Redesigning a minibinder against a Flavobacterium protein

Target sequence: MLASGFNSYSQTTSTITTENASIQGDYYTAEAGKMVYDQDNKITELTGDVYFVTNAIEINDADKVVFNEETKEITAHGNFTWRMRIPIEVVDTNGAKTRSMMRYKLGDDKAYLE

Starting binder sequence: QRYISDDGSWLDITVGDDGVTITEVSASDAADDDYYYFYSDYDPADQIFASPDLRIYAVRDFRKRRRRRRRRRRQ

Backbone model:
């Protein structure tokens, strides 16, 4: 059973929304309680206990993950566990404050904890 | 401040209500956790979108599958 609002609107905007999502992309796989995919901008927003994995990173138990396929930037928000699977430097730019975001662009040698 | 893992280990950054914890994890142990997901099943009937680069599924047994994945990682 697909959601009742599944792509039944006008064709001028291409946004796909679903719950209980599994996503298989070229460079990543993911699971989330909810997904919103903006086809025009190639941006995937995942919420609800997010799992997101590439060859370089693995994100578990995240409140929210956003992936922009054009910029290759991955961000995690709220609470999460972020695993660096290769020796990429993590730069903590916010010091001792409680963190709410981490970001990484695929192919870069640094990830940022903000 | 900057962090980087040693060769042969992975770096976990956990952000929680009480702050940030950074831990090194053996890559051998972490790789064992990943093997299960390469063979995870999916039901083609759950597919709601496909393009050359992307497949999206609305998974019926979602919570059961995630509990199984998490249990495996803890062991």
């Amino acid at each position: 059973m697909l959601a009742s609002g599944f792509n039944s609107y006008s064709q001028t905007t291409s946004t796909i929304t679903t719950e209980n999502a599994s996503i298989q992309g070229d460079y990543y796989t993911a699971e989330a309680g909810k997904m919103v995919y903006d086809q025009d901008n190639k941006i995937t927003e995942l919420t609800g206990d997010v799992y997101f994995v590439t060859n370089a990173i693995e994100i578990n138990d995240a409140d929210k993950v956003v992936f922009n396929e054009e910029t290759k930037e991955i961000t995690a928000h709220g609470n999460f566990t972020w695993r660096m699977r290769i020796p990429i430097e993590v730069v903590d730019t916010n010091g001792a404050k409680t963190r709410s975001m981490m970001r990484y662009k695929l192919g870069d040698d640094k990830a940022y904890l903000e | 401040q900057r962090y980087i893992s040693d060769d042969g280990s992975w770096l976990d950054i956990t952000v929680g209500d009480d702050g940030v914890t950074i831990t090194e994890v053996s890559a051998s142990d972490a790789a064992d956790d990943d093997y299960y997901y390469f063979y995870s099943d999916y039901d083609p009937a759950d597919q709601i979108f496909a393009s050359p680069d992307l497949r999206i599924y609305a998974v019926r047994d979602f919570r059961k599958r995630r509990r199984r994945r998490r249990r495996r990682r803890r062991q």

The target was the organic solvent tolerance-like N-terminal domain-containing protein of Flavobacterium cyanobacteriorum. All structures and changes in binding described here were computed, not measured.

The 75-residue binder paired its backbone with three target strands: strand 1 lay along target V90 and D92, strand 2 along target F80 to M84, and strand 5 along target S22 and Q24. Its arginine-rich helix 2 faced acidic target residues, including E31, D49 and D61. Each design was made from, and compared with, the best so far, called the parent. All changes were in the binder, and target residues are marked as such.

1. The changes I13V/Y35A/R63E tightened the binder's predicted hold. In strand 2, V13 kept the backbone hydrogen bond to target W82 and packed against target V90 and M102, where isoleucine had met target M102 and L113. The two helix positions made little or no contact before or after. No single change could be credited, and all three were carried forward.

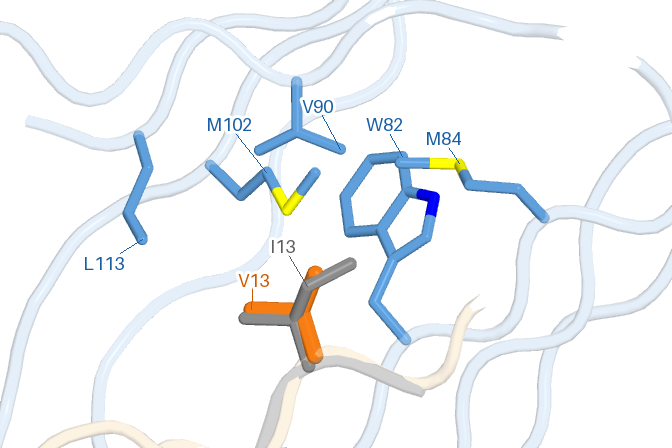
I13V beside target W82, V90, M102 and L113, with the old side chain gray, the new one orange and target residues blue. Dashes in these pictures mark polar contacts in a single prediction; the text counts only contacts that most of the models share.

2. All told, Y3R/W10E/F38Y was predicted to bind more weakly. R3 lost strand 1's pairing and packing with target V90, while loop residue E10 lost contact with target R83 and a hydrogen bond to the target R85 backbone. Position 38 switched from target V53 to Y51. Replacing two aromatic side chains with charged ones probably loosened this edge.

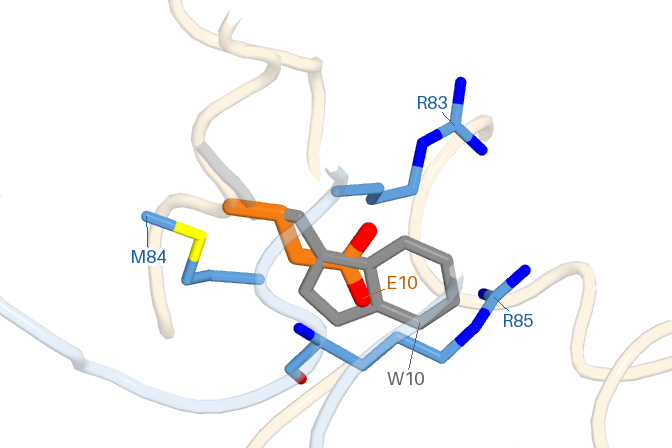
W10E with target R83, M84 and R85.

3. Modelled in the complex, D33S/R71A was seemingly a stronger binder. In helix 1, D33 had made no lasting contact, whereas serine grazed target E58, R83 and R85. A small neutral residue may have suited these mixed charges better. Position 71 stayed off the interface, and this design became the parent.

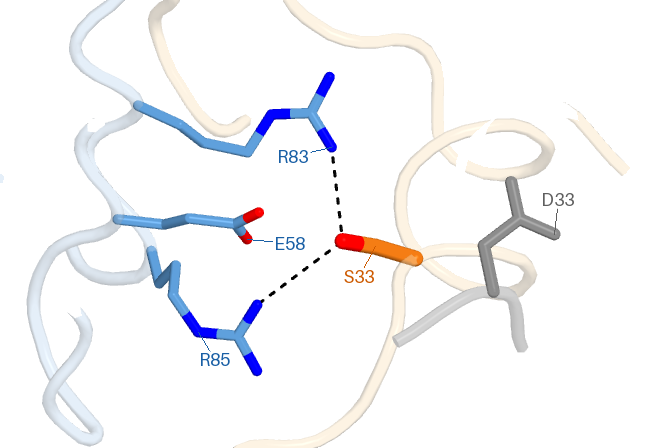
D33S with target E58, R83 and R85.

4. In mutant D12Y/S40T, predicted binding was greatly diminished. Tyrosine in strand 2 lay against target T81 and R83 but could not replace the aspartate's salt bridge to the latter, a likely cause of the decline. T40 also lost a marginal loop contact with target Q24.

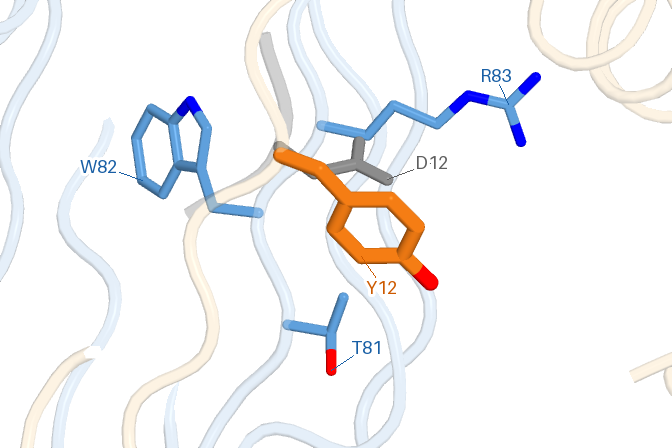
D12Y with target T81, W82 and R83.

5. L11Q/V13G/F38P yielded a binder expected to grip far less firmly than the parent. Q11 lost pairing and packing with target M84, although it found other contacts. G13 kept its backbone bond but had no side chain to place against target V90, M102 and L113, and P38 left target D26. Stripping nonpolar surface from strand 2 was probably costly, and proline may have disturbed helix 1.

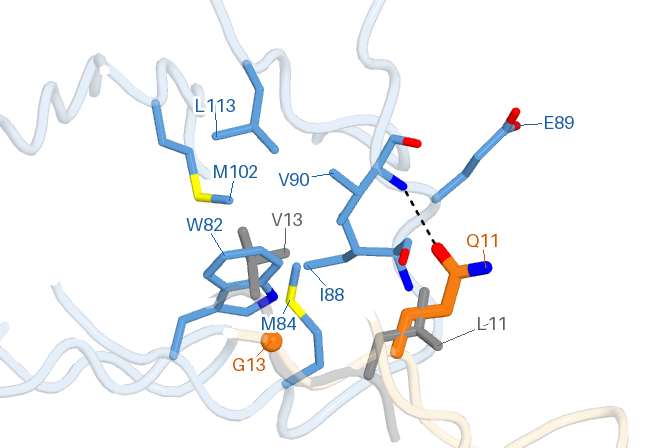
L11Q/V13G with target W82, M84, E89, V90, M102 and L113.

6. With D12Q/V20F/Y36I, the predicted hold was about the same, and the parent was retained. Q12 replaced the salt bridge to target R83 with a hydrogen bond, suggesting that a neutral polar partner could serve there. In strand 3, F20 exchanged target A96 for L113, while I36 in helix 1 gave up packing with target V53, T54 and N55.

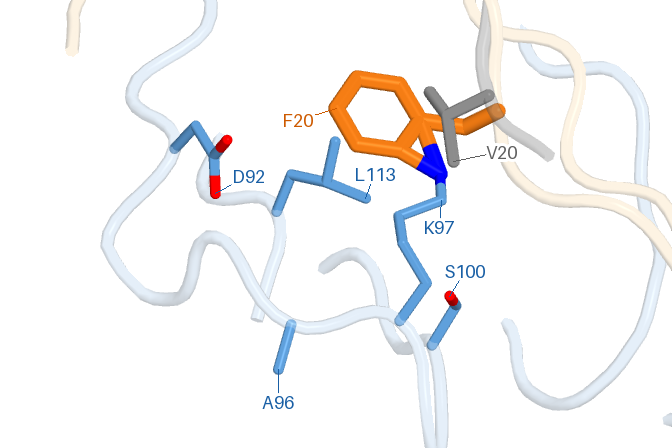
V20F with target A96, K97 and L113.

7. Overall, R2K/F62I/R69Y was predicted to bind much more weakly. K2 kept the salt bridge to target E89 but lost arginine's packing. In helix 2, I62 touched target E31 in place of A32 and G33, and Y69 gained a hydrogen bond to target Y51 but lost the salt bridge to target E31. Any of these losses could have mattered.

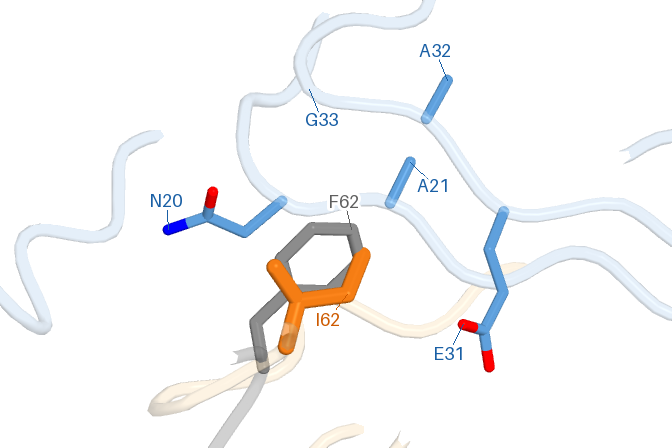
F62I with target N20, E31, A32 and G33.

8. The modelled Y36H/F49Y/R70N variant seemed no different as a binder and was not kept. In strand 4, the new hydroxyl of Y49 bonded to target Q39. H36 withdrew from target V53, T54 and N55, and N70 lost the salt bridge to target D61. Either those contacts mattered little or gains offset them.

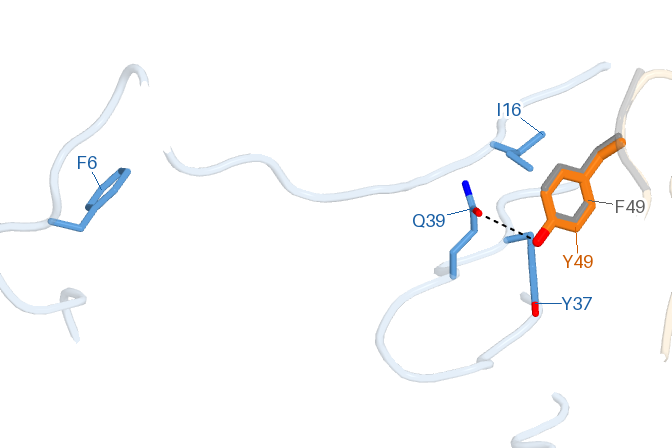
F49Y with target I16, Y37 and Q39.

9. Mutant Y3H/L54S showed sharply diminished binding in the prediction. H3 still paired with target V90, but S54 in strand 5 lost leucine's packing against target I23 and Y37, and the binder shifted on the target. Serine was probably too small and polar for this hydrophobic patch.

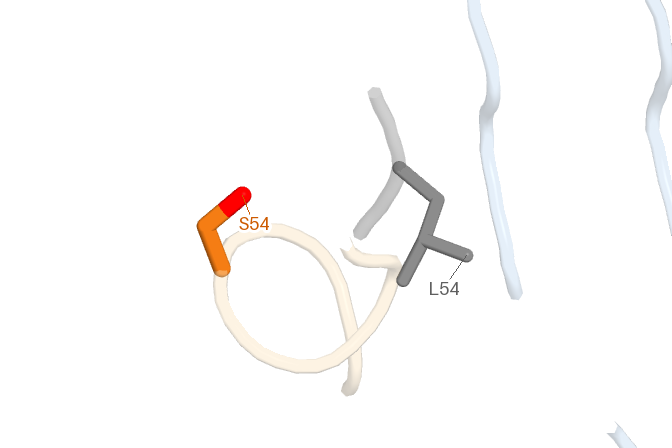
L54S, with the old binder superimposed on the new pose and no target residue near enough to draw.

10. V15M/D17L/R69L gave a binder predicted to grip less firmly. M15 stayed paired with target F80 but packed differently, reaching target W82, R99 and L113. Loop residue L17 lost the hydrogen bond to target N79, and L69 only brushed target E31. As in design 7, losing that salt bridge accompanied a decline, hinting that position 69 needed its charge.

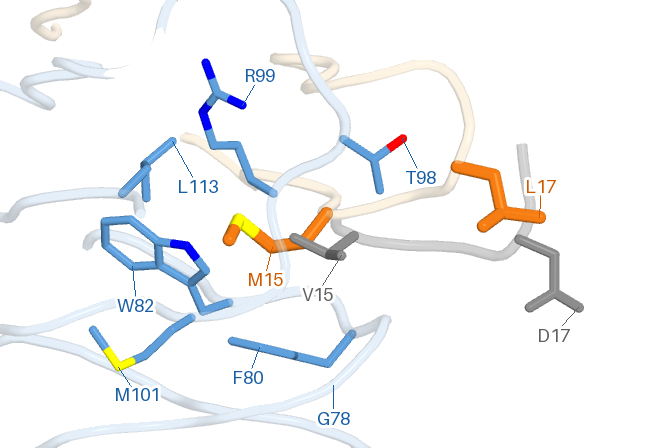
V15M/D17L with target F80, W82, T98, R99 and L113.

11. The changes D53G/A58D loosened the predicted hold. G53 kept its backbone bond to target D26 and removed a like-charge pairing there, but sacrificed the salt bridge to target K42. Glycine may also have made the loop too flexible. D58, like alanine, only skimmed the target, though it brought negative charge near target E19.

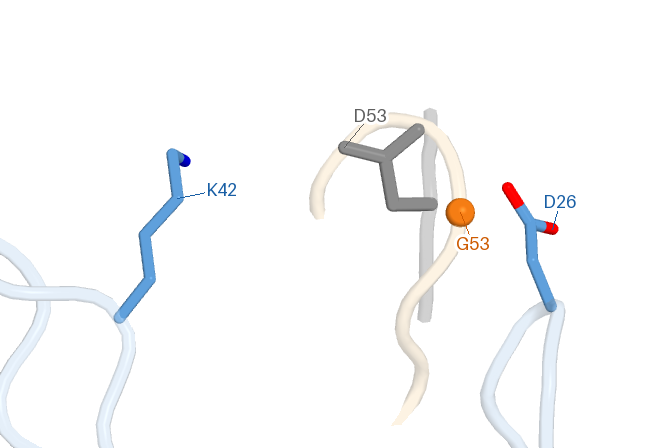
D53G with target D26 and K42.

12. Taken together, S33T/F49Y weakened predicted binding. T33 lost serine's light contacts with target E58, R83 and R85, while Y49 rested on target I16, Y37 and Q39 without its earlier hydrogen bond. Since design 8 had tolerated F49Y, the branched threonine was the likelier cause, though neither change was tested alone.

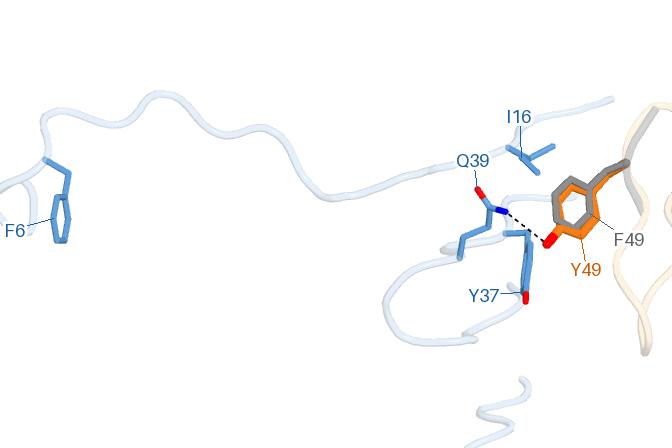
F49Y with target F6, I16, Y37 and Q39.

13. In the modelled complex, V13T/R55Y appeared to be a far weaker binder. T13 retained packing with target M102 but not V90 or L113. Threonine resembles valine in shape, so its hydroxyl was probably ill suited to these nonpolar neighbours. Position 55 kept its backbone bond to target Q24, leaving its contribution unclear.

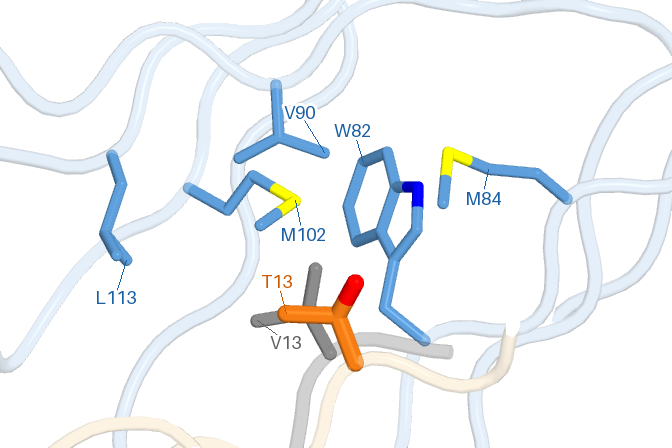
V13T with target W82, V90, M102 and L113.

14. For mutant R2H/I4V/V59N, computed binding was diminished. H2 made a hydrogen bond instead of a salt bridge to target E89, which V4 touched as isoleucine had. N59 added hydrogen bonds to target S22 and E31, but nearby strand 5 lost packing with target I16 and I23. The losses apparently outweighed the new bonds.

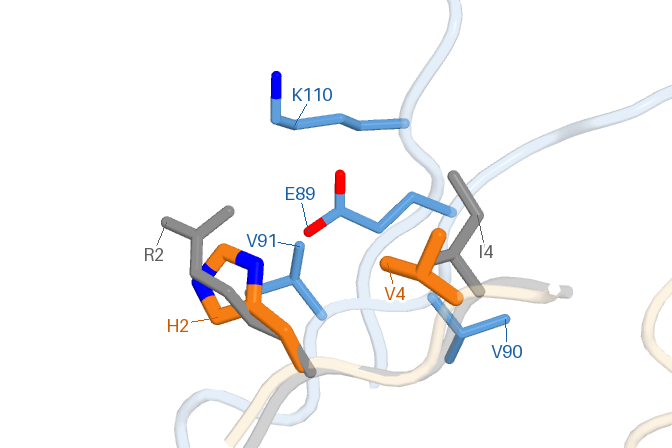
R2H/I4V with target E89, V90, V91 and K110.

15. G16T/S51R/V59D yielded a binder predicted to grip more firmly. Where serine had made no lasting contact, R51 reached from strand 4 to form a salt bridge with target E69 and a hydrogen bond with target Y37, despite nearby target K42. Loop residue D59 kept its backbone bond to target N20 and added bonds to target N7 and S22. T16 remained peripheral. The new polar contacts plausibly explained the gain, and this design became the parent.

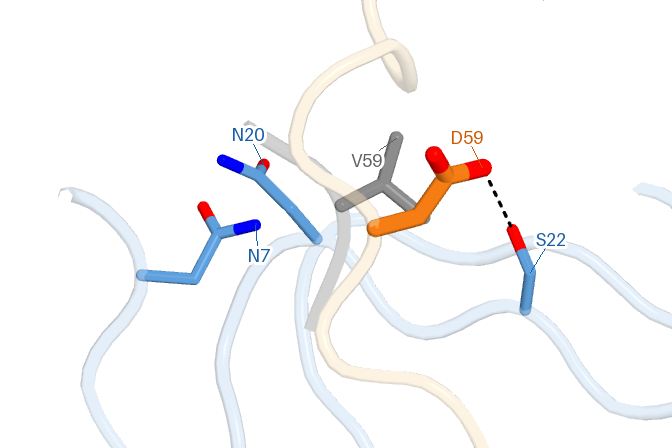
V59D with target N7, N20 and S22.

16. With W10Y/F49Y/L54G, the predicted hold was far looser. The binder could not be placed reliably, so its new contacts were unknown. In the parent, W10 had covered target R83 to R85, and F49 and L54 had shared target Y37. Removal of the leucine was a plausible cause, echoing design 9.

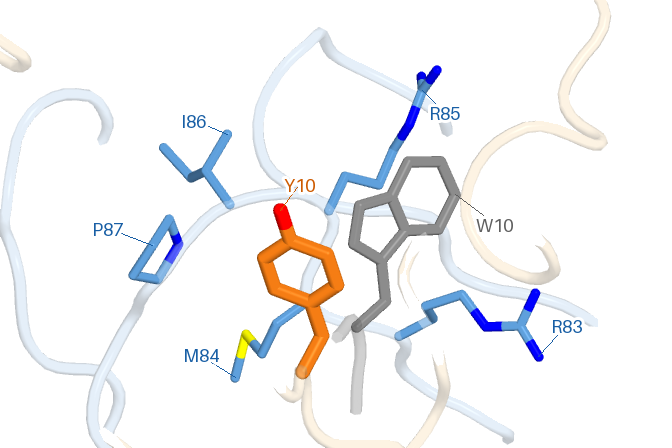
W10Y with target R83, M84, R85, I86 and P87.

17. All told, Q1R/T16D/R55Q was predicted to bind much more weakly. R1 and Q55 kept their backbone bonds to target D92 and Q24, and D16 gained one to target T98. Elsewhere, Y3 and I4 lost some packing while S5 paired with target I88. These contacts did not explain so large a decline.

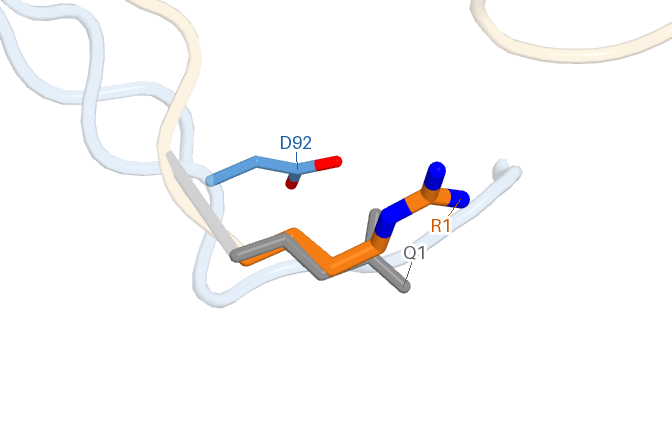
Q1R with target D92.

Design 15 was the best overall, with far better predicted binding than the start. It carried I13V/G16T/D33S/Y35A/S51R/V59D/R63E/R71A, and its interface was modelled with confidence.

Final binder sequence: QRYISDDGSWLDVTVTDDGVTITEVSASDAADSDAYYFYSDYDPADQIFARPDLRIYADRDFEKRRRRRRARRRQ

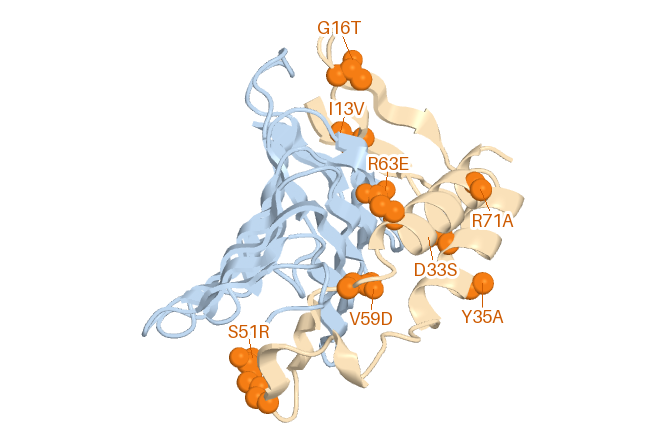
The final complex, with the target pale blue, the binder pale orange and side chains that differ from the start as orange spheres.

The predictions favored backbone pairing through binder strands 1, 2 and 5, supported by nonpolar side chains: a compact valine at 13 against target V90, M102 and L113, leucine at 54 against target Y37, and aromatic rings at 3, 10 and 62. Around these, they favored complementary charges, with arginines at 2, 51 and 69 facing target E89, E69 and E31, and aspartate, or perhaps glutamine, at 12 facing target R83. Serine at 33 and aspartates at 53 and 59 completed the preferred pattern.

Because changes always came in groups, each preference remains an inference. The predictions argued most strongly against glycine or polar residues at 13 and 54, tyrosine at 12, and removing the arginines at 2 and 69. Both designs that replaced R55 also fared much worse, although its contacts offered no reason.